Tuning a minibinder against V-type ATP synthase subunit F

The surface this binder covers runs across several helices, strands and loops of V-type ATP synthase subunit F, from an Acholeplasmataceae bacterium. The binder is an 89-residue miniprotein that meets it with three helices. Every structure here comes from a model, and every effect on binding is predicted from those modelled interfaces, not measured.

Target sequence: MQIEIACIGEREDIILFQGIGITTFVLKDRVDVNQKIDELATSGTKIILVSDIFNEAIAETLERYETKPYPIILSLPLSGVQSEKGLEKIRKDVERAIGINIF

Starting binder, the initial lead: SLSDGKRAAVLLVAGKFVMSFKTQVKKIEEEGASEERKLKLLRRIKLGLEFIEMLASVFDDDDDDDDDEELVEEAKEVLEELRERVLNN

Co-folded model of the target and the binder:
């Protein structure tokens, strides 16, 4: 019924995601991140974006949701999003991922 | 810039979906999977495609030669191909 998309990161600059319809949570404590993921999943959130600095801390939580259709939890390198070097690297990573014309 | 940040966000999401679903599809092809597991993966790929399409609205309107929009469209094409691979497995 409702589609909800959330972003969890350690830096305030993730607020840019609010401009494209994504609810954001700036959290620094690993326990808080895992708890927020469970809360969002329980409330029916479909997609959760999480800063990849939390990868070790959320591994067990990711396993718990892997067999379910929702939420899809994506671990992303969010710290590079606002720099030109970060954007350029992201472009190259996408090109590599899709397997086209890599120079 | 705020526009660059939005572009980066869309590209990050698209690239991550491509890599994640490539890995999951390869695993199914190598190990086999129940029909239930394949159906769940198909639902997740469909959700990823819908989400990327929603985010791609950032590229609307006035830039005919937007290379980032082309990258996103190609990522969507890869996801469609992955969907077909699951269906044919």
């Amino acid at each position: 019924m409702q589609i909800e998309i959330a972003c969890i990161g350690e830096r305030e600059d993730i607020i840019l995601f609010q401009g494209i319809g994504i609810t954001t949570f700036v959290l620094k404590d690993r326990v808080d991140v895992n708890q927020k993921i469970d809360e969002l999943a329980t409330s029916g959130t479909k997609i959760i974006l999480v800063s990849d600095i939390f990868n070790e801390a959320i591994a067990e939580t990711l396993e718990r949701y892997e067999t379910k259709p929702y939420p899809i939890i994506l671990s992303l390198p969010l710290s590079g999003v606002q720099s030109e070097k970060g954007l350029e690297k992201i472009r190259k990573d996408v090109e590599r991922a899709i397997g086209i014309n890599i120079f | 810039s705020l526009s660059d940040g939005k572009r980066a966000a869309v590209l990050l999401v698209a690239g991550k979906f491509v890599m994640s679903f490539k890995t999951q599809v390869k695993k199914i092809e190598e190990e086999g999977a129940s029909e239930e597991r394949k159906l769940k993966l198909l639902r997740r790929i469909k959700l990823g495609l819908e989400f990327i399409e929603m985010l791609a609205s950032v590229f609307d309107d006035d830039d005919d030669d937007d290379d980032d929009e082309e990258l996103v469209e190609e990522a969507k094409e890869v996801l469609e191909e992955l969907r077909e691979r699951v269906l044919n497995n």

Mutations always refer to the binder. The first variant pairs L12M with G15A in helix 1, where Leu12 rests on target Pro77 and Ile90, and Gly15 grazes target Val94 and Ala97. Introduce both and what you get is a predicted decline in binding. Methionine adds target Leu76 and Val81, and alanine meets Val94, so the contacts don't explain the loss.

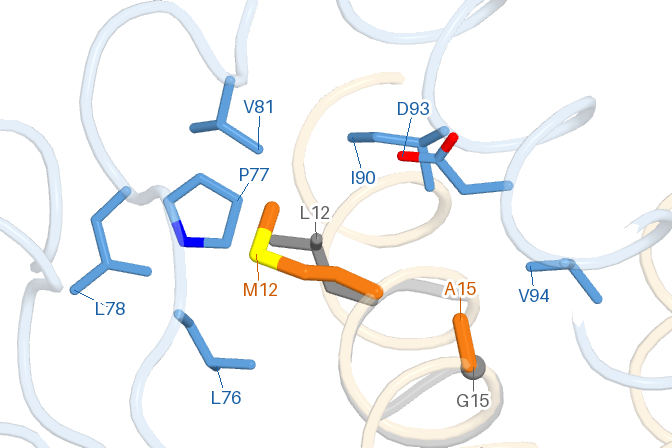
L12M and G15A near target Pro77, Ile90 and Val94, with old side chains gray, new ones orange and target residues blue. The close-ups each come from a single predicted structure, whose polar contacts are dashed; only those that persist from model to model count as bonds in the text.

G15D changes the same glycine, alongside L47Y in helix 2, where Leu47 lies against target Lys46, Ile47 and Ile72. In this variant, predicted recognition of the target is far poorer. No reliable bound arrangement emerges. A charge beside nonpolar residues could be responsible, as could a bulky ring in a leucine's space.

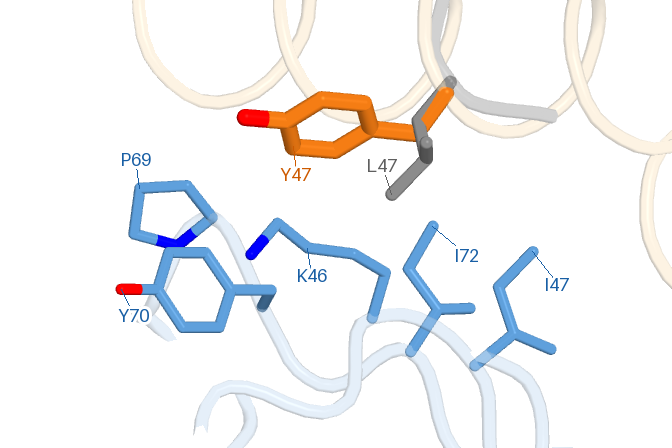
L47Y with target Lys46, Ile47 and Ile72.

In helix 3, D68N replaces an aspartate that forms a salt bridge with target Arg91, and A75F replaces an alanine that brushes target Ile98. With these mutations, binding is expected to fall far below that of the current lead. The model cannot place this binder with confidence. Asparagine gives up the charge pairing, and phenylalanine may be too large.

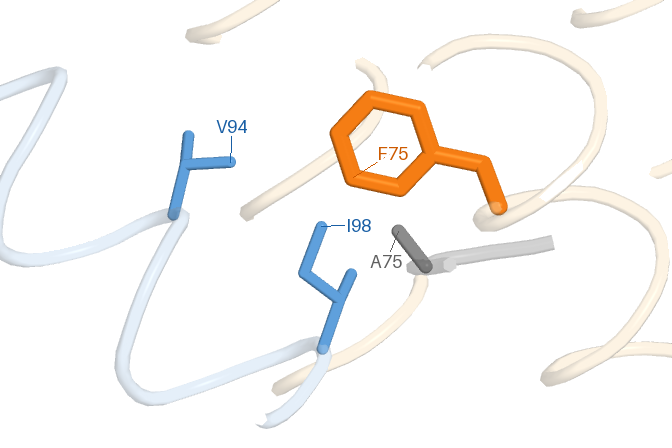
A75F with target Val94 and Ile98.

Next come V18I and L71E. Val18 touches target Ala97 and Ile98, while Leu71 lies along target Arg91, Val94 and Glu95. In the modelled complex, this variant binds far less favorably than the current lead. Its placement is uncertain too. The likelier culprit is glutamate, which brings a negative charge toward Val94 and Glu95, though its effect isn't isolated.

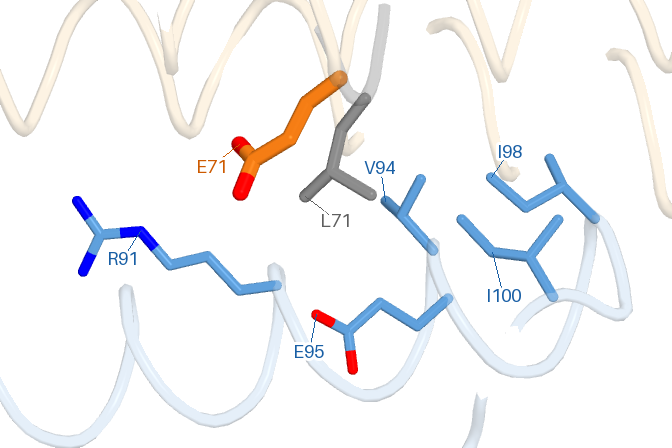
L71E, laid onto the earlier design's pose, with target Arg91, Val94 and Glu95.

L47K revisits the leucine beside target Lys46, Ile47 and Ile72, while E74I replaces a glutamate touching target Ile100. Make these mutations and the prediction is weaker binding. Lysine keeps Ile72 and finds target Tyr70 but loses the other two, and the new isoleucine shifts to target Ile98. A positive charge probably suits this greasy spot near Lys46 poorly.

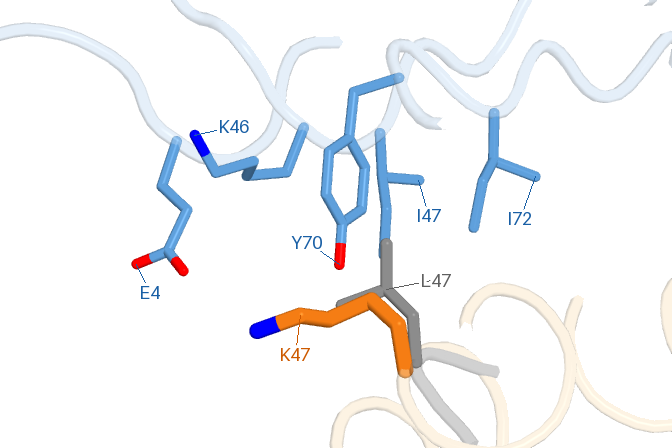
L47K with target Lys46, Ile47, Tyr70 and Ile72.

Back in helix 1, D4I replaces an aspartate that skims target Val81 and Leu87, and M19R a methionine resting on target Ala97. Predicted recognition is better, and this variant becomes the current lead. Ile4 settles against target Gln82, Ser83 and Leu87, while Arg19 keeps Ala97. Binder Arg44 also gains hydrogen bonds to the target backbone. Covering Leu87 with a nonpolar side chain plausibly helps, but the mutations share the credit.

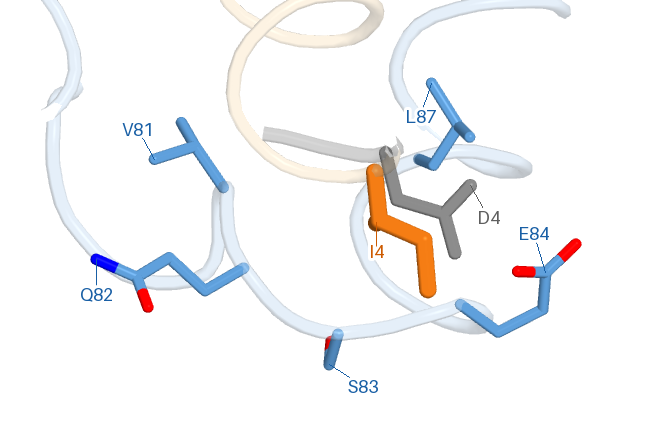
D4I with target Gln82, Ser83 and Leu87.

F17D comes with R43N. Phe17 sits on target strand residues Ile72 and Leu74, and Arg43 only grazes target Pro69. Binding is expected to decrease relative to the current lead. Aspartate hardly reaches Leu74, and asparagine finds no lasting partner. Trading an aromatic ring for a small charged group probably leaves the hydrophobic strand poorly covered.

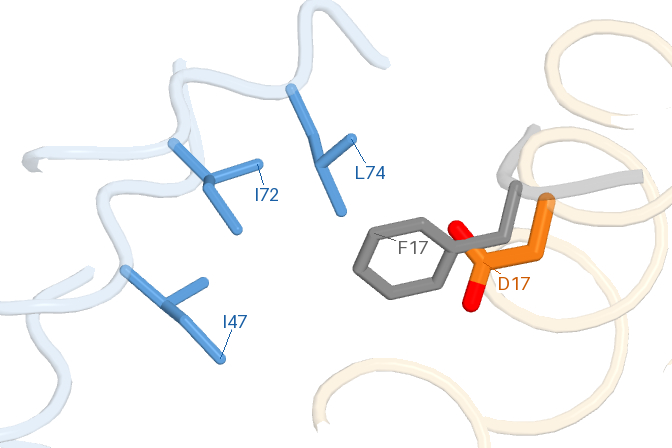
F17D with target Ile47, Ile72 and Leu74.

R7S and D68S both border target Arg91. Arg7 touches target Leu87 but holds its positive charge near Arg91, whereas Asp68 makes the salt bridge. In the model, this variant binds less favorably than the current lead. Ser7 keeps Leu87, Ser68 hydrogen-bonds to Arg91, and binder Asp65 takes up a salt bridge there. These substitutes, and the relief of repulsion, apparently don't make up for what is lost.

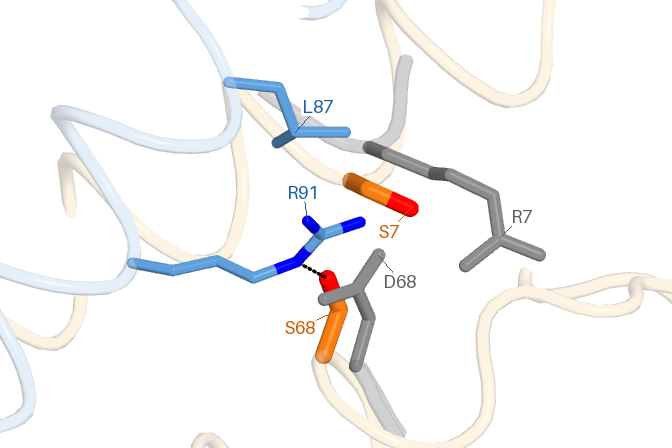
R7S and D68S with target Leu87 and Arg91.

A9L enlarges an alanine touching target Phe17, and M54Q replaces a methionine lying on target Ile5. Introduce the pair and you get a large predicted improvement in binding, making this the current lead. Leu9 keeps Phe17 and reaches target Leu49, while Gln54 only skims target Ile5 and Gly21. Leucine filling spare hydrophobic space is the likely explanation, although it is never tried alone.

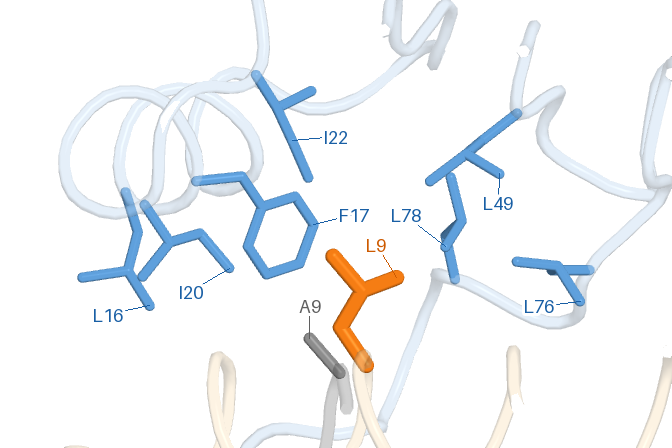
A9L with target Phe17 and Leu49.

Next are L12T and L47R. Leu12 now touches target Leu76, Pro77 and Ile90, and Leu47 still lies against target Lys46, Ile47 and Ile72. Modelled recognition is far poorer. Threonine retains only Pro77, and arginine merely brushes target Tyr70. Both mutations strip away nonpolar contact, which probably accounts for the drop.

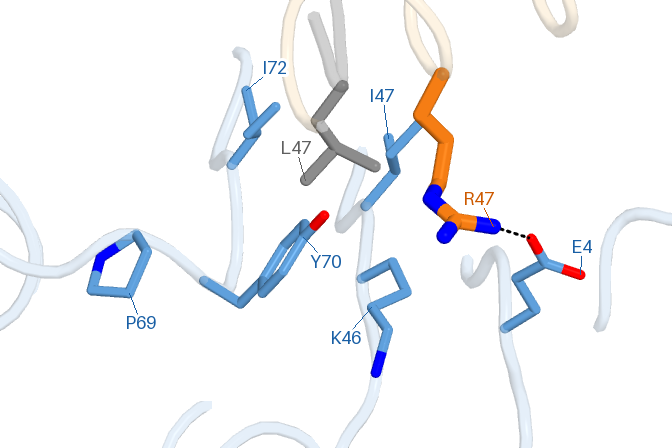
L47R with target Lys46, Ile47, Tyr70 and Ile72.

I4H and D68H introduce two histidines. Ile4 covers target Gln82, Ser83, Glu84 and Leu87, while Asp68 pairs with target Arg91. Binding is expected to drop below that of the current lead. His4 keeps only Glu84 and Leu87, and His68 leaves Arg91 for Leu87. All three replacements of Asp68 so far fare worse, suggesting its charge matters, though each has a companion mutation.

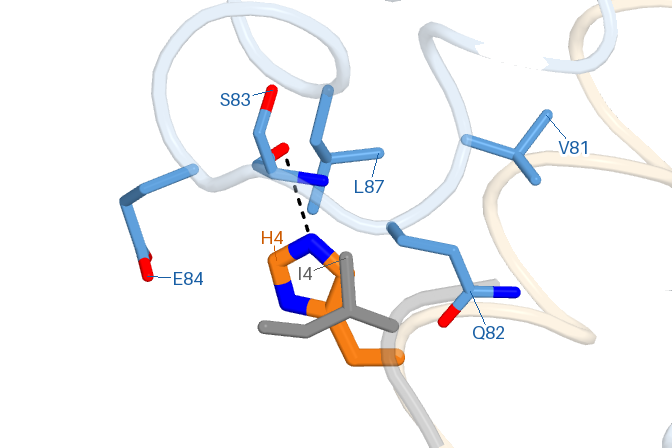
I4H with target Gln82, Ser83, Glu84 and Leu87.

In helix 2, K40V replaces a lysine now just grazing target Thr67, and R43E an arginine with no consistent partner. The modelled variant binds more favorably and becomes the current lead. Val40 and Glu43 both lean on target Pro69, and binder Arg44 adds a hydrogen bond to the backbone of target Glu66. A closer fit to this loop may help, as may shedding positive charge near target Lys68.

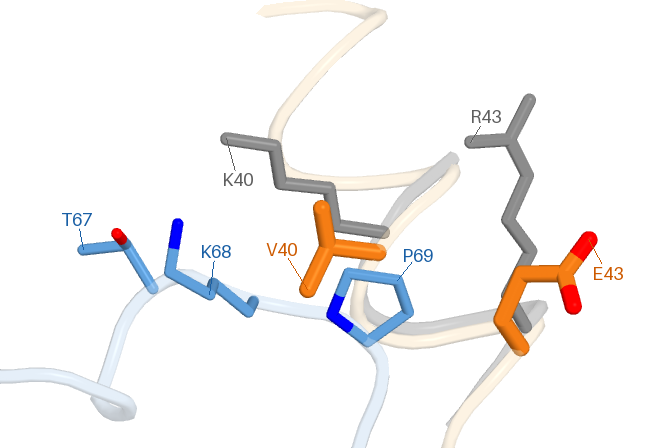
K40V and R43E with target Thr67, Lys68 and Pro69.

K26E changes a lysine with no regular target contact, and L47I a leucine now touching target Lys46 and Ile72. Put them in and you get essentially no shift in predicted binding, so the current lead stays. Glu26 remains uninvolved, while the isoleucine keeps both partners and adds target Ile47 and Tyr70. Position 47 seems to accept a branched nonpolar residue of leucine's size.

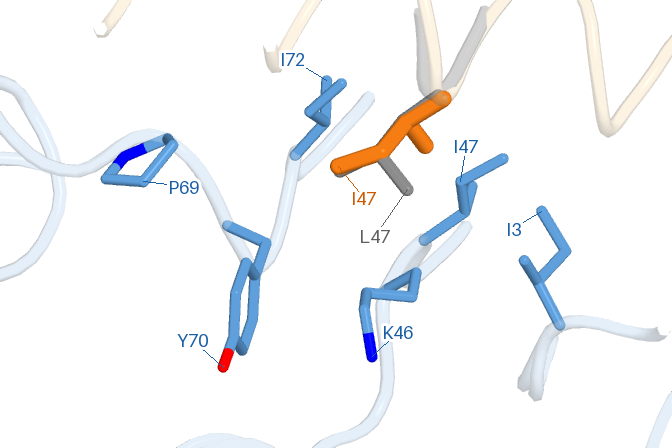
L47I with target Lys46, Ile47, Tyr70 and Ile72.

E50I and L55R replace residues touching target Ile3 and Ile20, respectively. Predicted recognition is intact but no better, and neither mutation is kept. Ile50 still meets Ile3, and Arg55 hydrogen-bonds to the backbone of target Ile20 and Gly21. Those bonds may simply offset the lost leucine contact.

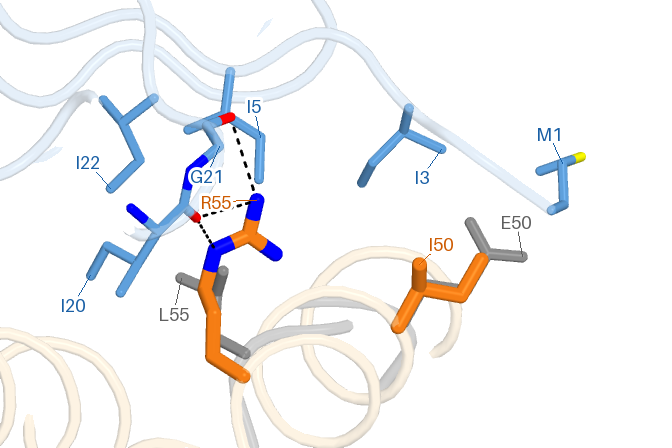
L55R and E50I with target Ile3, Ile20 and Gly21.

R19M and R44K replace two arginines. Arg19 touches target Ala97 and now hydrogen-bonds to the backbone of target Asp93. Arg44 lies on target Pro69 and Ile72 and bonds to the backbone of target Tyr65, Glu66 and Lys68. Binding is expected to weaken against the current lead. The nonpolar contacts of both positions survive, but of their hydrogen bonds only the one to Glu66 remains. Lysine keeps the charge, yet probably cannot span several backbone oxygens as arginine's broad tip does.

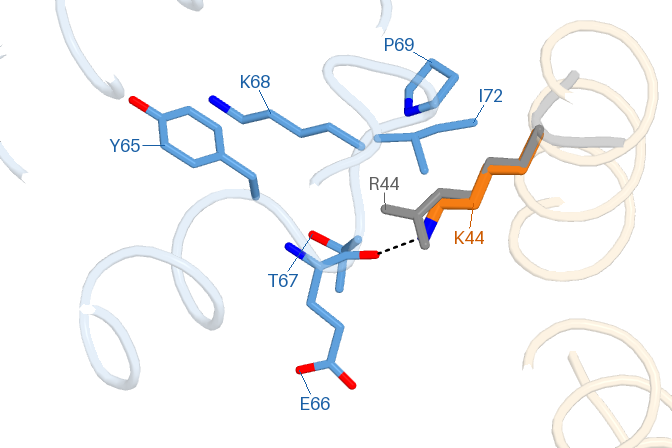
R44K with target Tyr65, Glu66 and Lys68.

L55R returns with A75V, replacing the leucine on target Ile20 and the alanine brushing target Ile98. In the model, this variant binds about as favorably as the current lead, which stays. Arg55 touches Ile20 and again bonds to the backbone there and at target Gly21. Valine lightly meets target Val94 and Ile98, so position 75 may have room for modest growth, if not for phenylalanine.

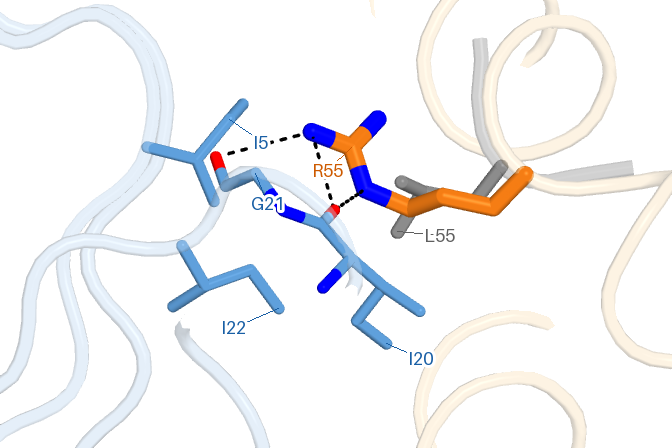
L55R with target Ile20 and Gly21.

The best design overall carries D4I, A9L, M19R, K40V, R43E and M54Q. It is predicted to bind far better than the start, with a confidently modelled interface.

Final binder: SLSIGKRALVLLVAGKFVRSFKTQVKKIEEEGASEERKLVLLERIKLGLEFIEQLASVFDDDDDDDDDEELVEEAKEVLEELRERVLNN

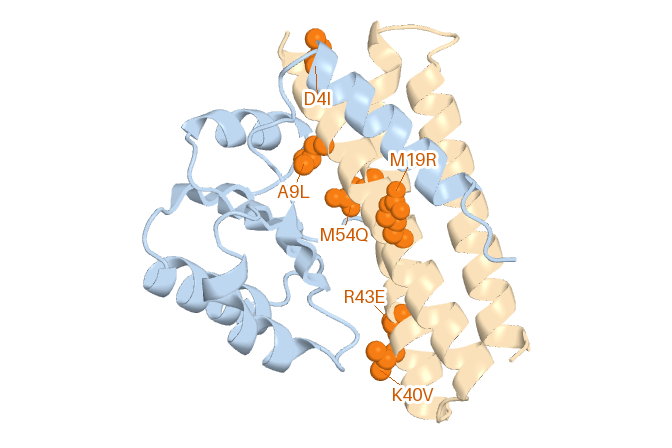
The whole final complex, with the target pale blue, the binder pale orange and side chains that differ from the start as orange spheres.

Since mutations come in pairs, what this target wants at any one position is an inference. The predictions favor a nonpolar core: binder Leu9 on target Phe17 and Leu49, Leu12 on target Leu76, Pro77 and Ile90, and binder Phe17 with leucine or isoleucine at 47 over target Ile72. Binder Ile4 covers target Leu87, Leu71 covers target Val94 and Ile98, and Val40 and Glu43 meet target Pro69.

Around that core, they favor specific polar partners: binder Asp68 for target Arg91, Arg44 for the target backbone at Tyr65, Glu66 and Lys68, and Arg19 for the backbone at Asp93. Binder positions 26, 50 and 55 look tolerant. The predictions argue against charges at binder positions 15, 17, 47 and 71, large rings at 47 and 75, and replacing Leu12, Gly15 or Asp68.